# An antibody Fv against Arabidopsis At4g17700

The starting design was an antibody Fv modelled against a helix and a nearby loop of At4g17700, an uncharacterized protein from Arabidopsis thaliana. Every structure and outcome here came from prediction rather than measurement.

Target sequence: MEEYEFLVRVREAGGFDIEHLMDTKPSSCVIGCREFDNNDDYNAHIVLFARMGIHKYNMIQGTNLQLSCVEKYNYRSPRVYSAFYITLIAKDPDACNSLVTFQTRVVEEGFNMTKLSCNIARPKPGPQENAALPRHSVDLEPVDVFYKGSLPEWPPEDAFNDNI

Starting design: VH: EVQLVESGGGVVQPGRSLRLSCSASGFTFSDYAMSWVRQAPGKGLEWVAYISYDGSNTYYPDSVKGRFTISRDNSKNTLFLQMDSLRPEDTGVYFCAREWDYEYFDYWGQGTPVTVSS VL: DIQMTQSPSSLSASVGDRVTITCRASQDISNYLTWYQQTPGKAPKLLIYDASNLQTGVPSRFSGSGSGTDYTFTISSLQPEDIATYYCQQYYRLPFTFGQGTKLQIT

The two are predicted to dock like this:
Amino acid sequence: MEEYEFLVRVREAGGFDIEHLMDTKPSSCVIGCREFDNNDDYNAHIVLFARMGIHKYNMIQGTNLQLSCVEKYNYRSPRVYSAFYITLIAKDPDACNSLVTFQTRVVEEGFNMTKLSCNIARPKPGPQENAALPRHSVDLEPVDVFYKGSLPEWPPEDAFNDNI
Amino acid sequence: EVQLVESGGGVVQPGRSLRLSCSASGFTFSDYAMSWVRQAPGKGLEWVAYISYDGSNTYYPDSVKGRFTISRDNSKNTLFLQMDSLRPEDTGVYFCAREWDYEYFDYWGQGTPVTVSS
Amino acid sequence: DIQMTQSPSSLSASVGDRVTITCRASQDISNYLTWYQQTPGKAPKLLIYDASNLQTGVPSRFSGSGSGTDYTFTISSLQPEDIATYYCQQYYRLPFTFGQGTKLQIT
């Protein structure tokens, strides 16, 4: 029951802001939290998933939000899928490049990333506190280029080895 | 293709036992949690048992807790439901269902009928 | 336990009609909701998960929406093969619970 009870608490918190629950996490639970504090920790998978979420939101809402940086992500990896709850900063060119804290949930089915789906893509609910780029925000221009007009190619195999 | 085939249903008297089986194929059985769901004649659906991918966690609603036991044999790709102390209200069609670890049921078997009548 | 209430219990419609079925949860279930289709004598079939996501291979005339406690299932243009009973189910917390079903008939 302990693992399931913890999962319910994560669901009640919405999955994106769960750091306050992690001191009660059972050892058997496959949930992790990660922060992005510098460019050396950047994960190509997480950037791909973040862009997928923004793209889905833009297509549905008719917007042009652009990924500025990934702030943090939480993941849950039971045996048959991995779910990633990604918090990121997006830039809105149509609102004087204002910054928006944005949330997306991306699910990777199976092993080896054979199927991806995005189930949540939205500006973070509630007041947008002064969203700001981290001091060490990464250079994302090359990745932004392939995001527009086509889905990204699957990252090279070595891009996955160190990041999750 | 994913296939789930239930068996072991039948007609029994109240107080007796039945053991249902579900044979799985078309997917890696040991990677998935499984459930049993029943449907009384002309009625809705009721979840009755859950088992985790490795069998280490099981859950039941109060209506069957202590009487039903879910189990699995991953080497044989088989799910089981041992139903003891059967009651007339346990009558129905019993489905095995594949699930996403405490989530929804994406594939269902065709069901096996169980009738408990005096 | 989370109780799920479907409305209506039954309805009749003509081919081509827009059909709407609602499901209300006794507490917030945060989109942890599925819709199943069960044709007579058959097993249930998953149509929609996470309240609004269409399962692979399900025709686009089916859709789902809603949030919190109130959820809606829609068939945009009813077809003869859509005669079935439709169930919602919450998976926010155990025990998993289903709505009582909506029997859909074609006039």

Binder residues carry H: or L: for the heavy or light chain, and target residues have no prefix. Numbering is sequential along each chain.

On the helix, H:Y59, H:Y102 and L:L94 gathered around Y4. R11 formed a salt bridge with H:E103 and hydrogen bonds with the backbone of L:Y91 and L:Y92, while E12 paired with L:R93. At the loop, H:D31, H:Y32 and H:Y53 covered R79 and V80. Nearby, H:D101 paired with R76, and H:W100 lay against Y81 and E109.

## Round 1

Mutating Y to L at position H:102, R to N at L:93 and F to W at L:96 left the ranking about the same. H:L102 kept the tyrosine's packing against Y4 and L7, and its backbone bonded to R11. L:N93 traded the E12 salt bridge for contact with V8, and neither residue at L:96 engaged the target. An aliphatic side chain seemed an adequate substitute for the ring at H:102.

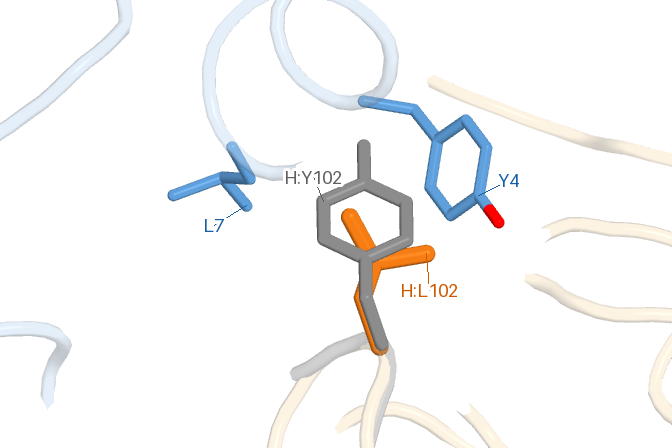
Y to L at H:102 beside Y4 and L7, with the old side chain gray (overlaid on the new pose), the new one orange and target residues blue. These views use one predicted model apiece and draw its polar contacts as dashes; the description keeps to bonds found in a majority of the models.

## Round 2

Y to W at position L:92, R to S at L:93 and F to Y at L:96 had a neutral predicted effect. L:W92 preserved the backbone bond to R11 and extended its packing to E12. L:S93 lost the salt bridge and only grazed Y4, while H:N57 and H:Y102 gained hydrogen bonds to E3. Gains and losses may have cancelled.

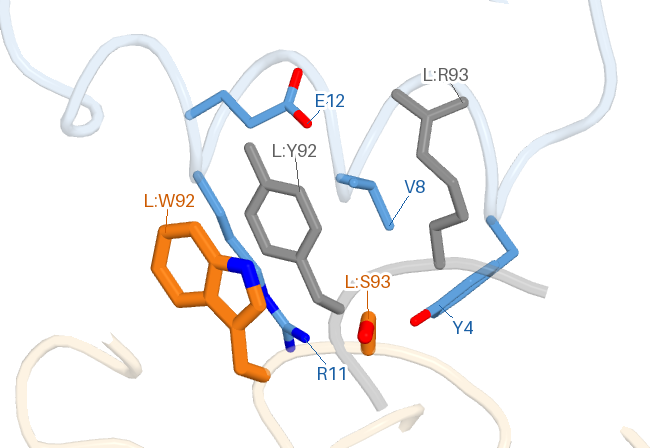
Y to W at L:92 and R to S at L:93, with Y4, V8, R11 and E12.

## Round 3

With R to N at position L:93, L to W at L:94 and F to Y at L:96, the design ranked worse. It could not be placed reliably, so its contacts were unknown. L:L94 had packed against Y4 and bonded to it through the backbone. Tryptophan may have been too bulky there, since the other mutations had appeared in neutral rounds, but it was not tested alone.

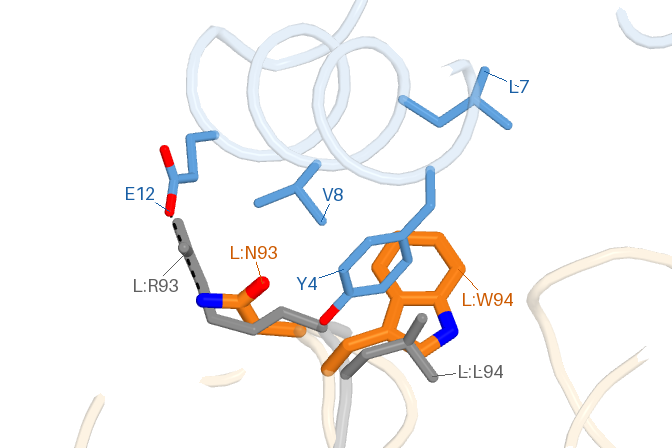
L to W at L:94 and R to N at L:93 near Y4, L7, V8 and E12, with the old binder overlaid on the new pose.

## Round 4

Y to R at position H:59, R to N at L:93 and F to Y at L:96 ranked far worse. Again, no trustworthy pose emerged. H:Y59 had rested against M1 and Y4 and bonded to the M1 backbone. Replacing its ring with a flexible, charged chain plausibly removed that support, although the combination prevented assigning blame. The starting design remained the current lead.

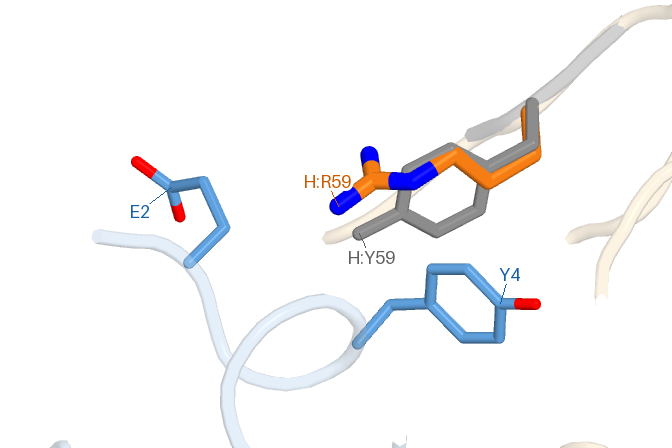
Y to R at H:59 near E2 and Y4, with the old binder overlaid on the new pose.

## Round 5

For S to Y at position L:30, the predicted effect was positive. Serine had made no lasting contact, whereas tyrosine packed against A132 and P134 and formed a backbone-to-backbone hydrogen bond with R135. Its larger side chain probably helped by reaching another target loop. The pose shifted, adding a bond from H:N57 to E3 and losing the one from H:E103 to Y81. This became the current lead.

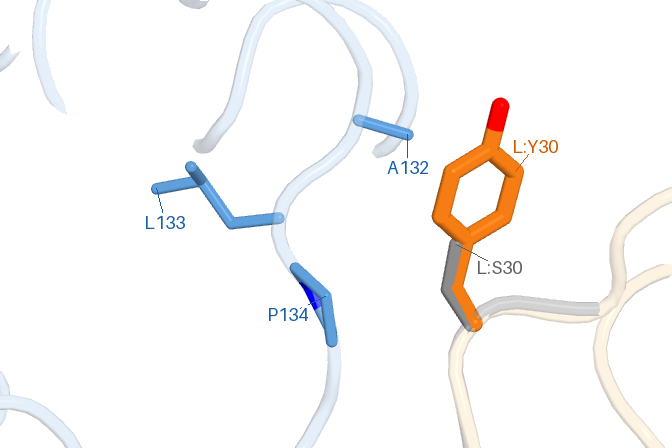
S to Y at L:30 beside A132, L133 and P134, with the old binder overlaid on the new pose.

## Round 6

W to R at position H:100 and N to Y at L:53 ranked level with the current lead. H:R100 still lay against V80 and Y81 and turned the E109 contact into a salt bridge. L:Y53 exchanged contact with S137 for N119, H136, D144 and K148, and bonded to the backbone of C118 and N119. The pose also shifted H:D101 close to E3, where repulsion may have offset the gains.

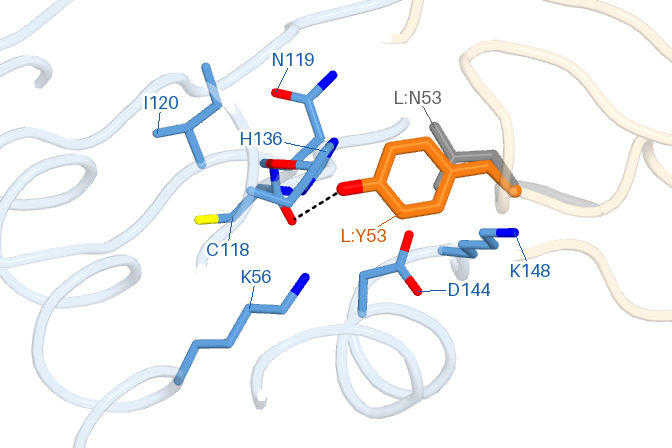
N to Y at L:53 among C118, N119, H136, D144 and K148, with the old binder overlaid on the new pose.

## Round 7

Together, S to K at position H:52, W to R at H:100 and R to N at L:93 ranked better. H:K52 formed a salt bridge with E3, where serine had made no stable contact. H:R100 again paired with E109, and L:N93 left E12 for V8. As the pose moved, L:Y30 lost P134 and H:D101 again approached E3. The lysine may have eased that acidic crowding, though its contribution was not isolated. All three mutations were carried forward.

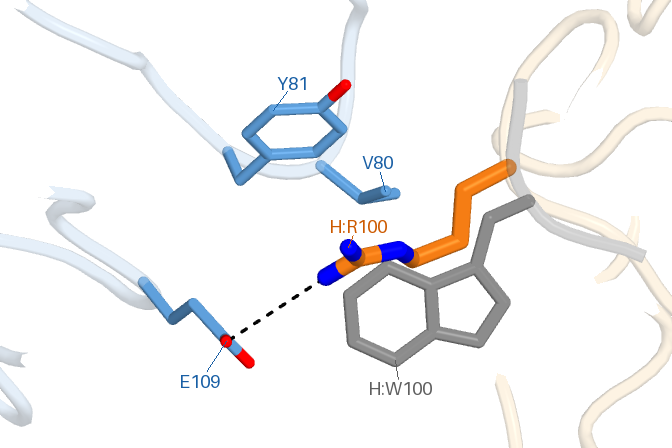
W to R at H:100 with V80, Y81 and E109.

## Round 8

Y to W at position H:104, D to G at L:28, Q to E at L:55 and F to Y at L:96 made no appreciable difference. None of these positions had held the target before, and afterwards only H:W104 brushed R135. Elsewhere, L:N53 gained hydrogen bonding to S137, while H:E103 lost a salt bridge with R76.

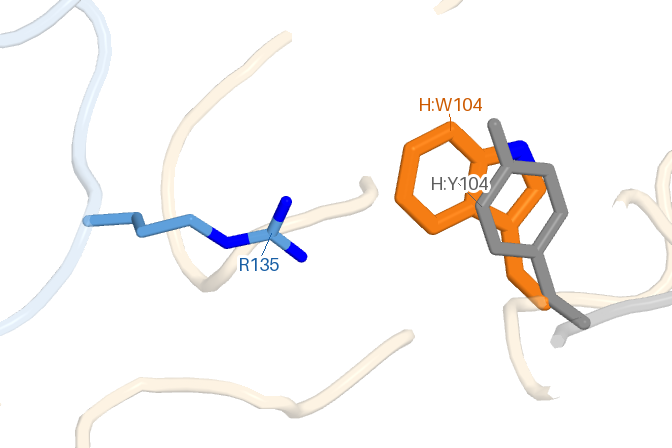
Y to W at H:104 near R135.

## Round 9

The predicted effect of N to D at position L:31 was neutral. Neither the amide nor the acid touched the target consistently, so the added charge apparently found no partner. New contacts from L:Y49 and L:N53 to D139 brought no advantage.

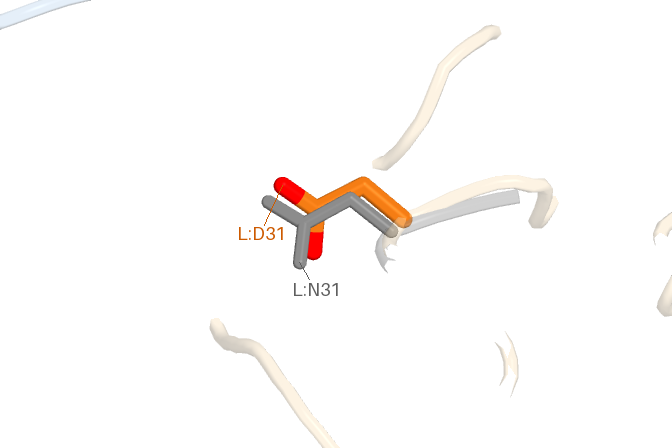
N to D at L:31, with no target residue close enough to draw.

## Round 10

After L to K at position L:54, the ranking held steady. Neither side chain engaged the target, which probably explained the tolerance. L:Y30 exchanged E12 for A131, and H:T28 reached F111. The round 7 design remained the current lead.

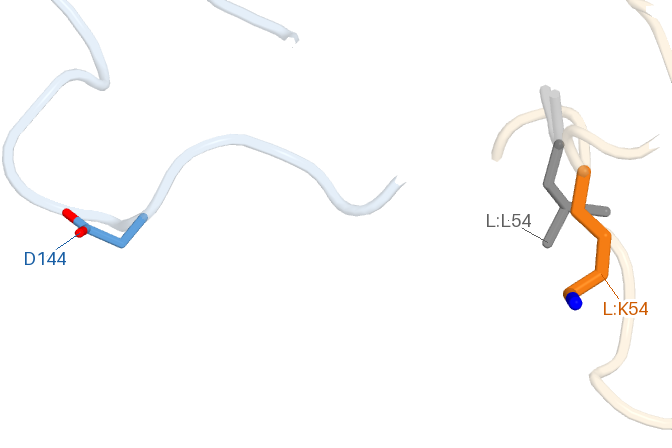
L to K at L:54, shown with D144.

## Round 11

Combining Y to W at position H:104, N to D at L:31, Q to E at L:55 and F to Y at L:96 had a slightly positive predicted effect. Of these previously unengaged positions, only L:31 gained contacts, packing against P134 and bonding to the R135 backbone. Aspartate alone had been neutral in round 9, so the small gain seemed to depend on the combination, in a way the contacts did not explain. All four mutations entered the current lead.

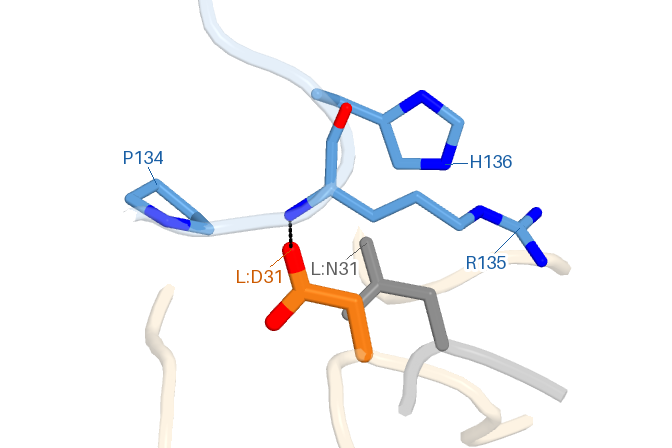
N to D at L:31 beside P134, R135 and H136.

## Round 12

Y to R at position L:30, D to S at L:31 and N to T at L:53 ranked about the same. L:R30 retained packing against E12 and added a bond to the R11 backbone. L:S31 let go of P134 and R135, while L:T53 and L:D50 took up K148. The light chain appeared to have swapped one foothold for a comparable one.

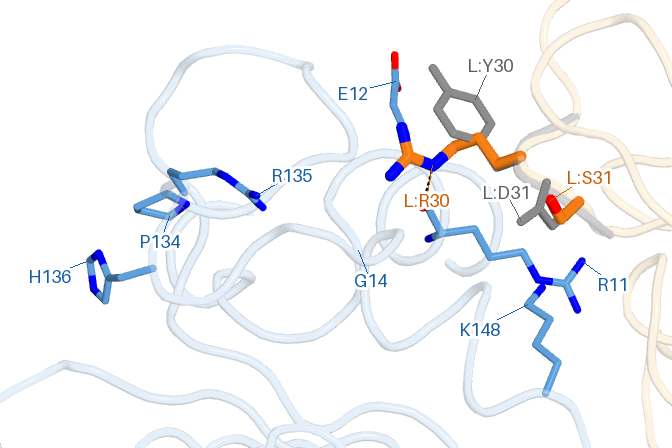
Y to R at L:30 and D to S at L:31, with R11, E12, P134, R135 and K148.

## Round 13

R to W at position H:100, D to G at L:28 and N to T at L:53 had a negative predicted effect. Tryptophan touched Y81 and E109 but lacked arginine's salt bridge and V80 contact. Neither new light-chain residue engaged the target. H:K52 also lost packing against E3, although H:E103 regained its R11 salt bridge. Losing the charge pair with E109 was a plausible cause, but no variant isolated it. The mutations were dropped.

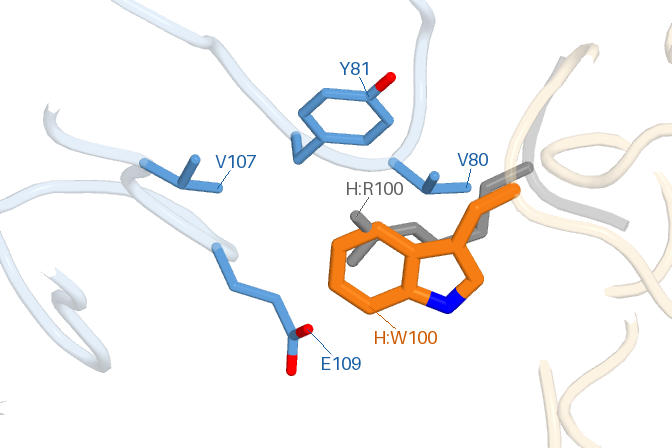
R to W at H:100 with V80, Y81, V107 and E109.

## Round 14

Mutating Y to W at position H:32 and D to E at H:54 left the ranking essentially unchanged. H:W32 covered V80 as tyrosine had, suggesting that either ring sufficed, and the longer H:E54 only skimmed R79. H:D31 lost its salt bridge with R79, while L:D31 gained one with R135.

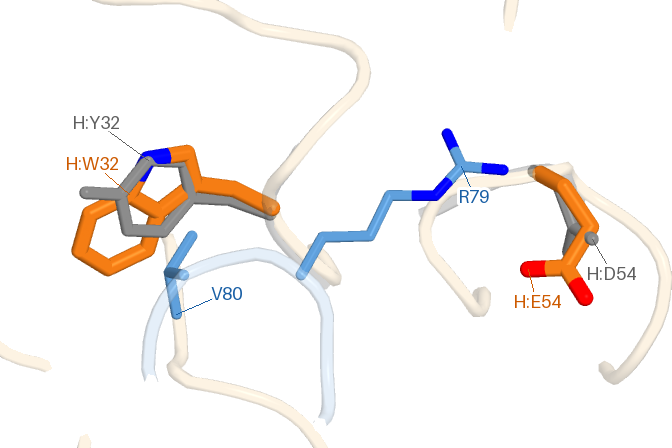
Y to W at H:32 and D to E at H:54 near R79 and V80.

## Round 15

On its own, Y to R at position L:30 ranked alongside the current lead and was not kept. Arginine preserved the E12 packing and added hydrogen bonds to the backbone of E12, A131 and L133. Taken with round 5, this suggested that reach mattered more here than an aromatic ring.

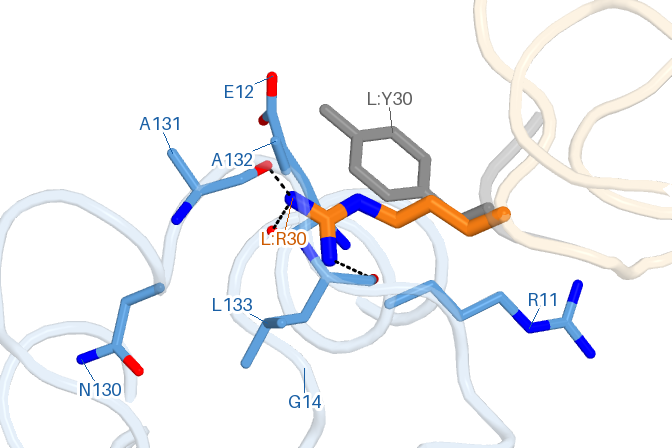
Y to R at L:30 with R11, E12, A131 and L133.

## The final design

The round 11 design was the best overall and ranked far better than the start, with moderate confidence in its predicted interface. It carried H:K52, H:R100, H:W104, L:Y30, L:D31, L:E55, L:N93 and L:Y96.

Final sequence: VH: EVQLVESGGGVVQPGRSLRLSCSASGFTFSDYAMSWVRQAPGKGLEWVAYIKYDGSNTYYPDSVKGRFTISRDNSKNTLFLQMDSLRPEDTGVYFCARERDYEWFDYWGQGTPVTVSS VL: DIQMTQSPSSLSASVGDRVTITCRASQDIYDYLTWYQQTPGKAPKLLIYDASNLETGVPSRFSGSGSGTDYTFTISSLQPEDIATYYCQQYYNLPYTFGQGTKLQIT

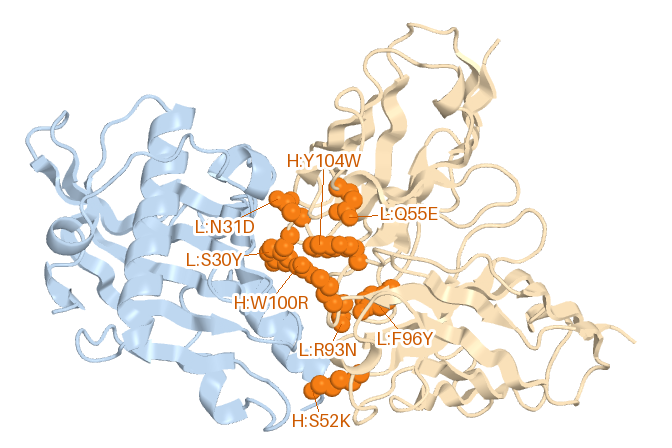
The final complex, with the target pale blue, the binder pale orange and side chains that differ from the start as orange spheres.

## What the predictions favored

The predictions favored hydrophobic packing around Y4, using tyrosine at H:59, leucine at L:94, and tyrosine or leucine at H:102. The backbone of L:91 and L:92 held R11. Around the R79 loop, the best design kept aromatics at H:32 and H:53, with aspartates at H:31 and H:101 facing R79 and R76.

Higher-ranked designs added a long side chain at L:30, and positive charges at H:52 and H:100 facing E3 and E109, introduced together with asparagine at L:93. In the final model, L:D31, L:Y32 and L:D50 held the R135 loop. Mutations at the fringe mostly changed little, even when they added contacts. The predictions disfavored combinations that put arginine at H:59 or tryptophan at L:94, or that returned H:100 to tryptophan.